Interviewer: The target is a bacterial aldo/keto reductase: MQYTTLGRTGLAVSRLAFGAMTFTSGDRSIGSIYKTDADVADALVGEALDAGVNFFDTADAYASGQSETILGQVLKARRNEVVIASKVGFRTGTPLGQAGLSRRHILWSVEQSLKRIATDWIDVYIVHKEDPFTPIEETLSALDAVVRAGKVRYIGFSNWSAWKVAAALEIQKANGLALSRTDRCTTRCSVATSSATWFQ

The starting design is a 73-residue minibinder: SAEELVKSLAPNADVYLEPAPDDPDVDILTFRNKDTGEEYQTFLITDDDPDYVTIFPLGPPPAKIFLELVRRR

This is the structural model for those sequences.
Amino acid sequence: MQYTTLGRTGLAVSRLAFGAMTFTSGDRSIGSIYKTDADVADALVGEALDAGVNFFDTADAYASGQSETILGQVLKARRNEVVIASKVGFRTGTPLGQAGLSRRHILWSVEQSLKRIATDWIDVYIVHKEDPFTPIEETLSALDAVVRAGKVRYIGFSNWSAWKVAAALEIQKANGLALSRTDRCTTRCSVATSSATWFQ
Amino acid sequence: SAEELVKSLAPNADVYLEPAPDDPDVDILTFRNKDTGEEYQTFLITDDDPDYVTIFPLGPPPAKIFLELVRRR
Repeated sequence: MQYTTLGRTGLAVSRLAFGAMTFTSGDRSIGSIYKTDADVADALVGEALDAGVNFFDTADAYASGQSETILGQVLKARRNEVVIASKVGFRTGTPLGQAGLSRRHILWSVEQSLKRIATDWIDVYIVHKEDPFTPIEETLSALDAVVRAGKVRYIGFSNWSAWKVAAALEIQKANGLALSRTDRCTTRCSVATSSATWFQ
Repeated sequence: SAEELVKSLAPNADVYLEPAPDDPDVDILTFRNKDTGEEYQTFLITDDDPDYVTIFPLGPPPAKIFLELVRRR
């Protein structure tokens, strides 16, 4: 297995990461993606660990939170040996406010993710998409608050335009906020990571 | 590229990428063991400049097969 440091961090990760998006305890609403139950998930994660994978990816929105719950269960005995990334921003419920990147939603969603994963911290907490309705300063201040509270170790962006990432970094520097350390942007994953198809 | 990274991580496999039929932003990643000809599928979301690649298993666990391919050293 090959290893690297994650973005602008000292965090050593395997160059092959395990995505838990397929993990479900009942939600099979996404017809293009096979859903993996807890027993199958345990076997797959065990094989990944044996192969030297230490980097596991989930999100609050994956299978209505079932992905986070299953991943936490199967990694429980080895939590200190692995890096867990999770995400916030896509809709997680029918209440109007259970989506986006407002301070209220970020502070609530990180607590729900910690509870589902059954852990005291998330290594990497990623804003999953842009929120055009929330001022970026509010989002960044909320992310700083969850880092300072010791609930997440690092923060990052996914599917943000490069100029917004650059603007976010300058705002974080100017205000002494926790800096975003990882950034992911792909031309082919915008629809899949936008996950309008995930919640239909 | 994510394809080049995956190939470097699985030296004993042929690697194929094809767009998913139902989602053009998702690629189906197929590993073919060079010795046995066995094929295993996952999907990935393509990243233009990846430090790492994320894969998502498709279906029931294959009998340790595609992770064995990446461990073969």

Where do they meet?

Designer: All structures and outcomes here are computed predictions, plausible but untested by experiment. The binder's fourth strand pairs with a target strand, with backbone hydrogen bonds from Val53 and Ile55 to target Arg15, Ala17 and Gly19. Its second helix lies against target Leu44, Glu47, Ala48 and Ala51, and its aspartates reach target Arg184 and Arg188.

Interviewer: Taking that design as the incumbent, what do Asp25Glu, Val53Asn, Leu67Ile and Val70Ala do?

Designer: The variant comes out far behind in the prediction, with no reliable placement on the target. Asparagine suits strands less well than valine, so it may unsettle the pairing at position 53, though any of the four mutations could contribute.

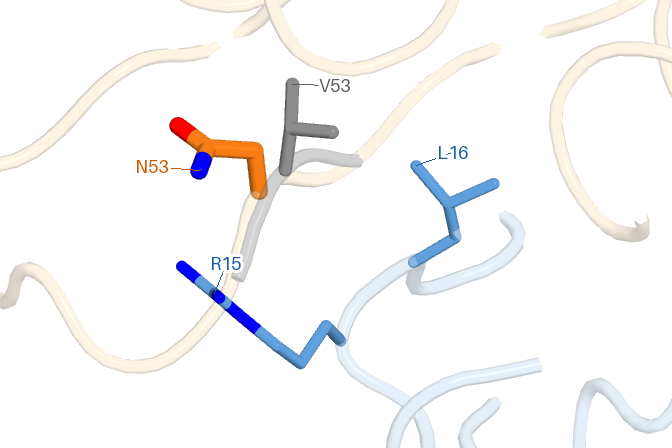
Val53Asn near target Arg15 and Leu16, with the old side chain gray, the new one orange and target residues blue. Dashes in these pictures mark polar contacts in a single prediction; the description keeps to bonds found in a majority of the models.

Interviewer: What about Thr46Asn?

Designer: It is predicted to be strongly beneficial and gives the new incumbent. This loop threonine only grazes target Thr186 and Arg188, and asparagine has no steady partner, so local contacts don't explain the gain. Elsewhere, binder Ser8 gains a hydrogen bond to target Gln2, and binder Phe66 meets target Leu44 and Glu47.

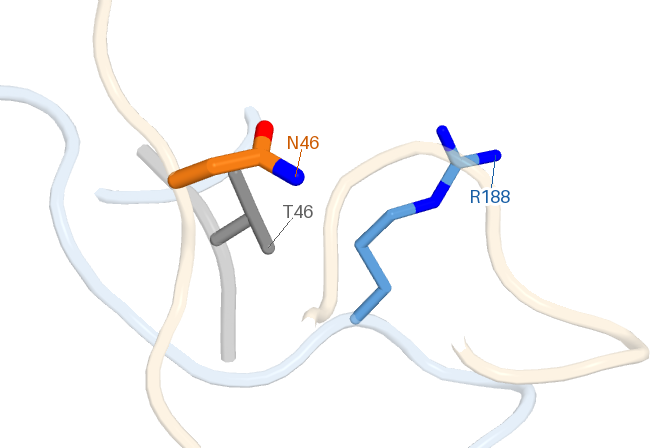
Thr46Asn with target Arg188.

Interviewer: And Ser8Arg, Pro21Lys, Asp23Ile and Asp51Glu?

Designer: Together they come out far behind. In the first helix, Arg8 trades the hydrogen bond to target Gln2 for a possibly repulsive position near target Arg15. Loop positions 21 and 23 leave target Trp198. Glu51 adds a hydrogen bond to the backbone of target Gly7, apparently too little to compensate.

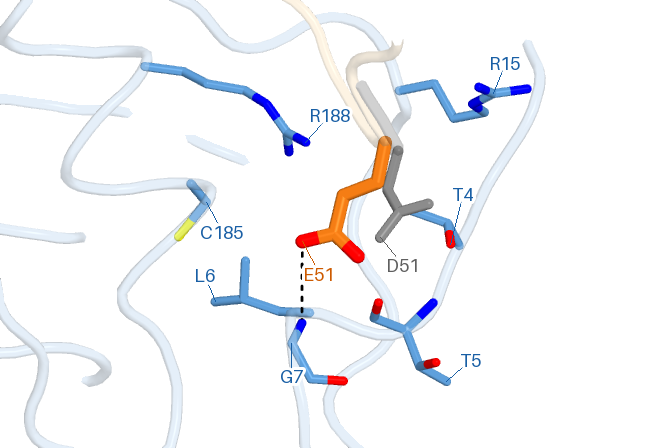
Asp51Glu with target Leu6, Gly7 and Arg15.

Interviewer: How do Leu5Ala, Ser8Glu, Leu58Tyr and Gly59Ser fare?

Designer: They are predicted to be strongly deleterious, leaving the binding mode uncertain. The incumbent's Leu5 rests on target Arg15, and its loop residue Leu58 on target Lys35 and Phe199. Shrinking one leucine and enlarging the other may spoil both fits.

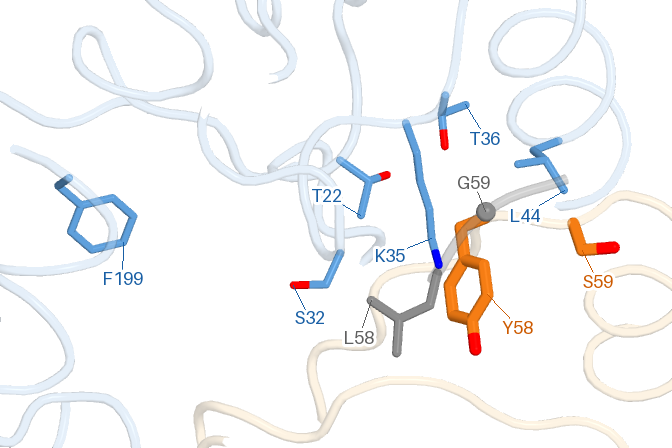
Leu58Tyr and Gly59Ser with target Lys35, Thr36 and Phe199.

Interviewer: What of Asp25Tyr, Leu58Tyr, Gly59Trp and Phe66Val?

Designer: This variant also falls far behind. Tyr25 still touches target Arg188 but cannot keep the salt bridge. In the second helix, Phe66 covers target Leu16, Phe18 and Leu44, whereas valine makes no lasting contact. Both losses plausibly matter. Tyr58 exchanges target Phe199 for Thr22, and Trp59 finds no stable partner.

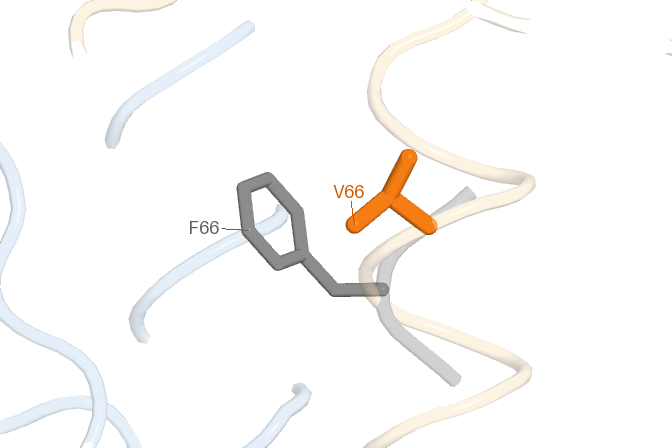
Phe66Val, with the old binder laid onto the new pose and no target residue close enough to draw.

Interviewer: And Leu29Met with Leu58Ala?

Designer: The pair comes out behind in the prediction. Position 29, in the second strand, has no steady target contact either way. Ala58 touches target Tyr34 in place of Lys35 and Phe199, and the nearby binder Pro61 leaves target Val40 and Leu44, suggesting that leucine helps seat this region.

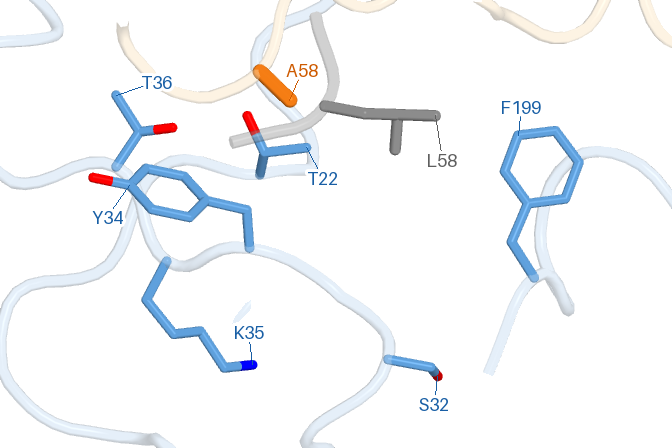
Leu58Ala with target Tyr34, Lys35 and Phe199.

Interviewer: What happens with Phe43Arg, Tyr52Ile, Pro60Leu and Arg71Lys?

Designer: That variant comes out ahead, and all four mutations join the incumbent. The pose shifts. Where Pro60 brushes target Val40, leucine lies against target Ala43 and Leu44, a reasonable hydrophobic match. Lys71 reaches target Asp50 and Ala51, and Ile52, just before the pairing strand, keeps target Arg15 and Phe55. Position 43 gives up target Met21 and Phe199. No single mutation can take the credit.

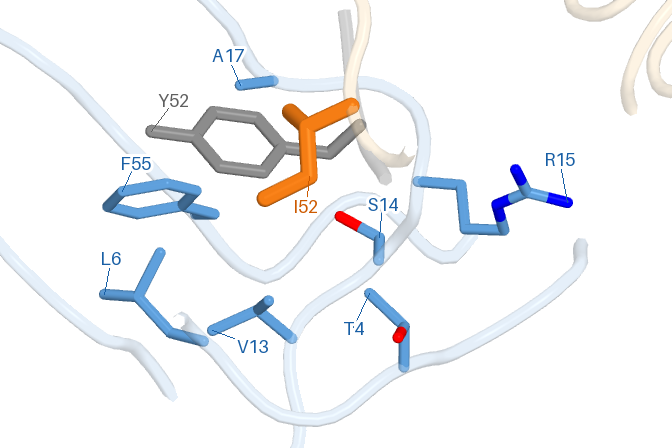
Tyr52Ile with target Thr4, Arg15 and Phe55.

Interviewer: How about Ile45Asp, Asp49Asn, Ile55Phe and Leu67Phe?

Designer: The prediction puts them far behind. In the third strand, position 45 loses target Arg188 and Cys189. Phe55 keeps the strand pairing but loses target Phe18, which binder Phe67 now reaches. Two new rings may crowd that patch.

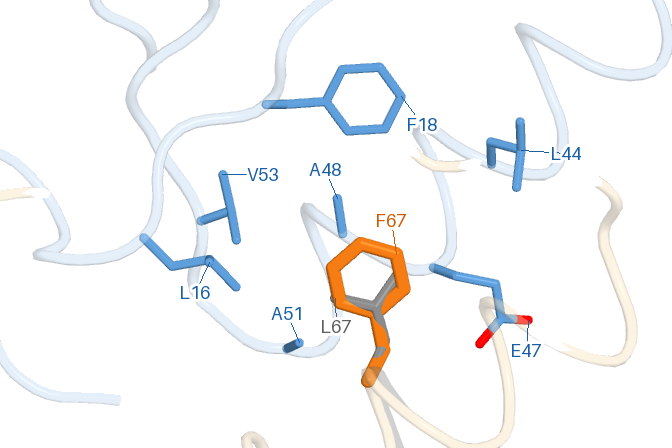
Leu67Phe with target Leu16, Phe18, Glu47, Ala48 and Ala51.

Interviewer: And Leu5His, Asp25Gln, Ile45Val and Lys64Gln?

Designer: They are predicted to be highly deleterious, and no dependable complex emerges. All four original residues touch the target. Removing the charges of Asp25, beside target Arg188, and Lys64, beside target Glu47, may be part of the cost.

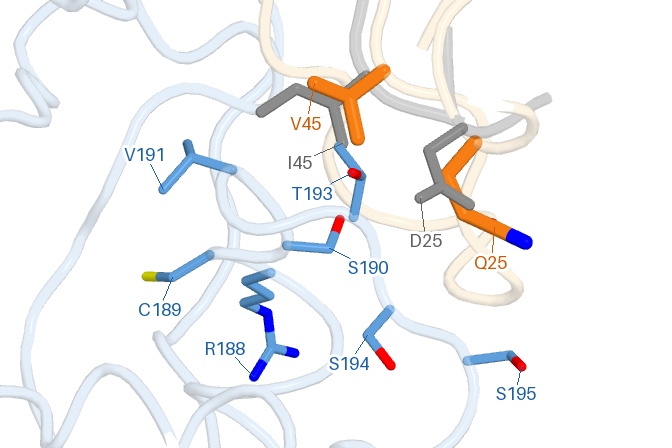
Asp25Gln and Ile45Val with target Arg188 and Cys189.

Interviewer: What do Asp47Asn, Asp48Asn, Leu60Met and Phe66Trp do?

Designer: They come out far behind. Met60 keeps leucine's partners, so the trouble probably lies elsewhere. The binder loop loses two negative charges near target Arg184 and Arg188, and Trp66 fails to keep phenylalanine's contact with target Leu16.

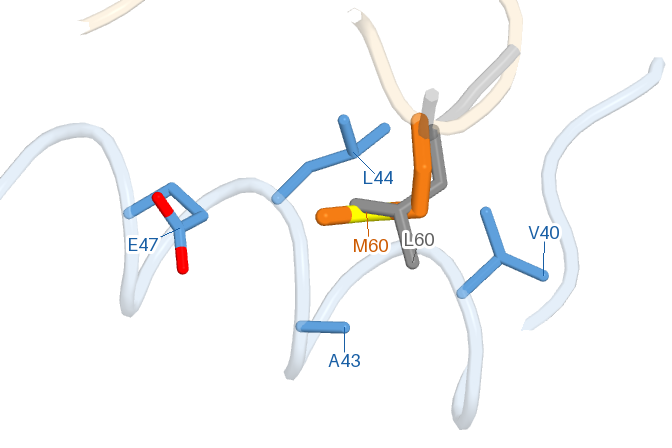
Leu60Met with target Ala43 and Leu44.

Interviewer: And Asp47Thr with Lys71Leu?

Designer: The predicted effect is strongly deleterious, despite new hydrogen bonds elsewhere. Position 47 moves from target Arg188 to Arg184, and Leu71 keeps target Ala51 but loses Asp50. Each mutation removes a charge near an opposite one on the target, which may explain the result.

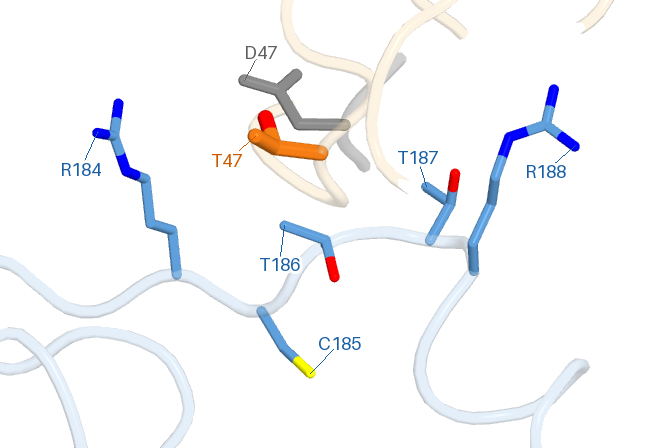
Asp47Thr with target Arg184 and Arg188.

Interviewer: What about Asp25Glu, Asn46Glu, Lys64Asn and Phe66Val?

Designer: The variant lands far behind, with no trustworthy pose. In the incumbent, positions 25 and 46 meet target Arg188, while 64 and 66 meet target Glu47 and Leu16. Both flanks of the pairing strand change at once, so the cause is unclear.

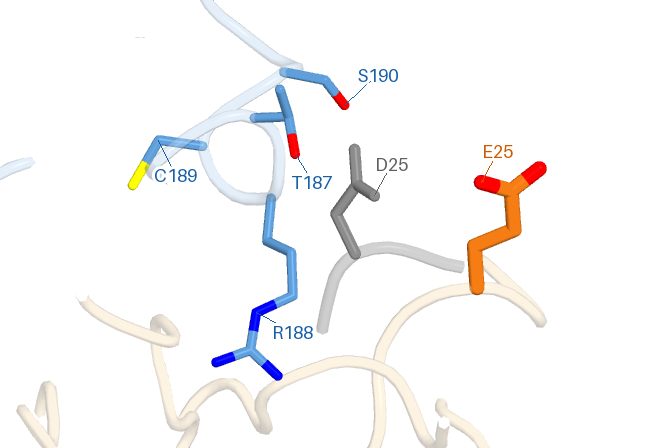
Asp25Glu, laid onto the earlier design's pose, with target Thr187 and Arg188.

Interviewer: How do Ile45Glu and Ile55Trp compare?

Designer: They are predicted to be roughly neutral, so the incumbent stays. Trp55 preserves the strand pairing and the contacts with target Leu16 and Phe18. Glu45 leaves target Arg188 and Cys189 and only skims Arg184 and Thr186. Both may be tolerated, or their effects may cancel.

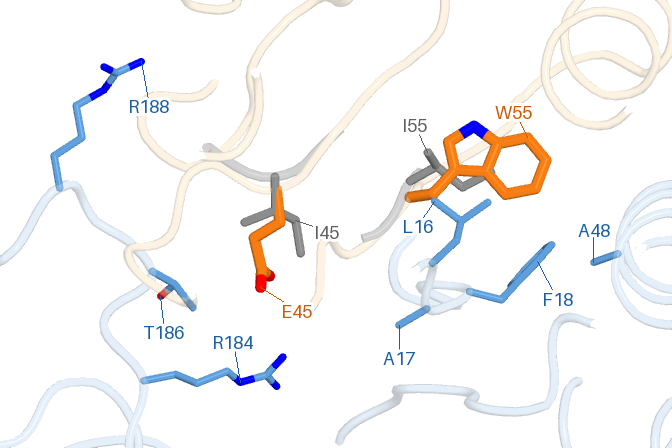
Ile55Trp and Ile45Glu with target Leu16, Phe18, Arg184 and Thr186.

Interviewer: And Ile55Gly alone?

Designer: It comes out far behind, and the binder has no convincing placement. Glycine has no side chain to cover target Leu16 and Phe18, and its flexibility probably loosens the strand that bonds to target Ala17 and Gly19.

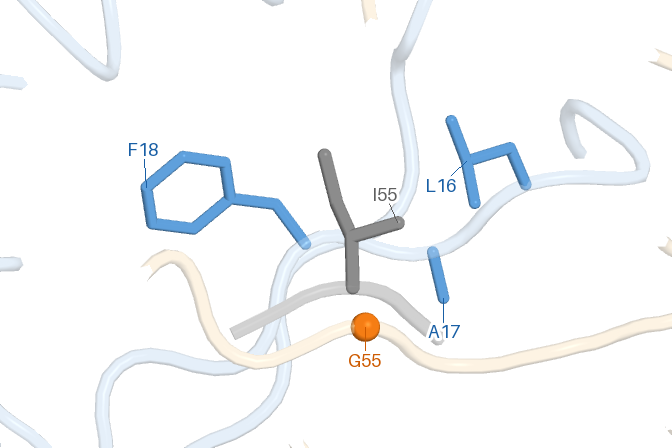
Ile55Gly with target Leu16, Ala17 and Phe18.

Interviewer: What does Lys64Tyr do?

Designer: It too is predicted to be strongly deleterious, with an unresolved pose. This helical lysine lies against target Glu47. Variants carrying glutamine or asparagine here fare similarly, alongside other mutations, so the positive charge may be what matters.

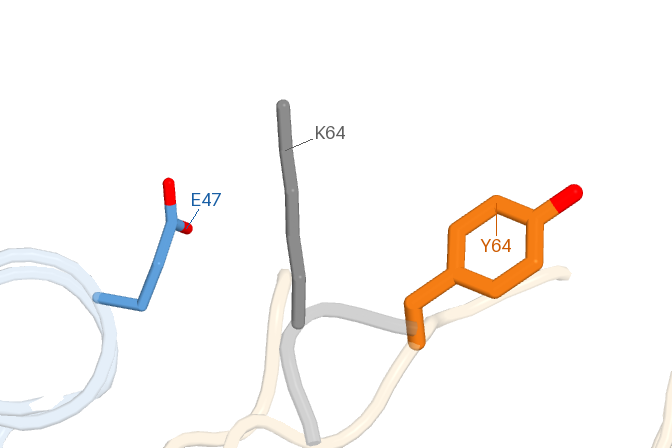
Lys64Tyr, laid onto the earlier design's pose, with target Glu47.

Interviewer: And Tyr40Ala with Ile45Glu?

Designer: This pair comes out ahead in the prediction, and both are kept. Position 40, in the third strand, has no steady target contact before or after. Glu45 trades contact with target Arg188 and Cys189 for a salt bridge to Arg184, despite approaching the target's like-charged Asp57. Binder Asn46 and Asp48 gain hydrogen bonds to target Thr187 and Cys185. The bridge may help, but the same glutamate lacks it in the neutral Trp55 variant, so context seems important.

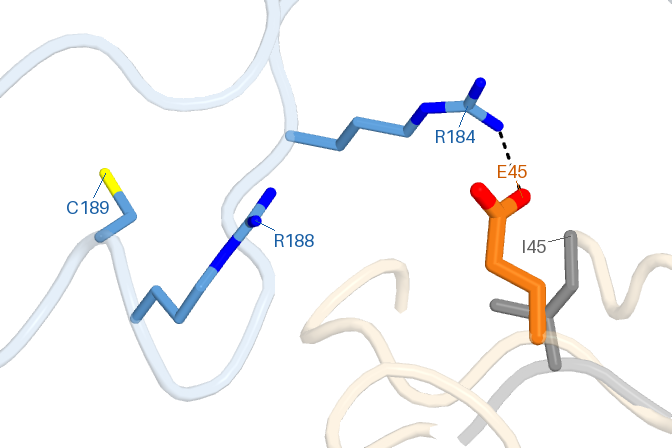
Ile45Glu with target Arg184, Arg188 and Cys189.

Interviewer: Which design is best overall?

Designer: The one carrying Tyr40Ala, Phe43Arg, Ile45Glu, Thr46Asn, Tyr52Ile, Pro60Leu and Arg71Lys. It comes out far ahead of the start, with a confidently predicted interface: SAEELVKSLAPNADVYLEPAPDDPDVDILTFRNKDTGEEAQTRLENDDDPDIVTIFPLGLPPAKIFLELVKRR

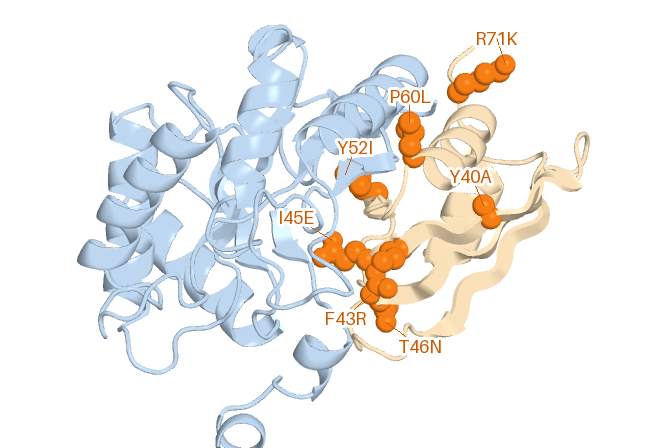
The final complex, with the target pale blue, the binder pale orange and side chains that differ from the start as orange spheres.

Interviewer: What does this target want from a binder?

Designer: The predictions favor a strand pairing with target Arg15, Ala17 and Gly19, with valine at binder position 53 and a substantial hydrophobic side chain at 55. Beside it, they favor nonpolar Leu60, Phe66 and Leu67 against target Leu44, Leu16 and Ala48, respectively, and Lys64 next to target Glu47. On the other flank, they favor acids at binder positions 25, 45 and 47 facing target Arg184 and Arg188, with asparagine at 46.

The clearest things to avoid are glycine at 55 and tyrosine at 64. Neutralizing the acidic loops or replacing binder Leu58 or Phe66 also looks unfavorable, though that evidence comes only from combined mutations.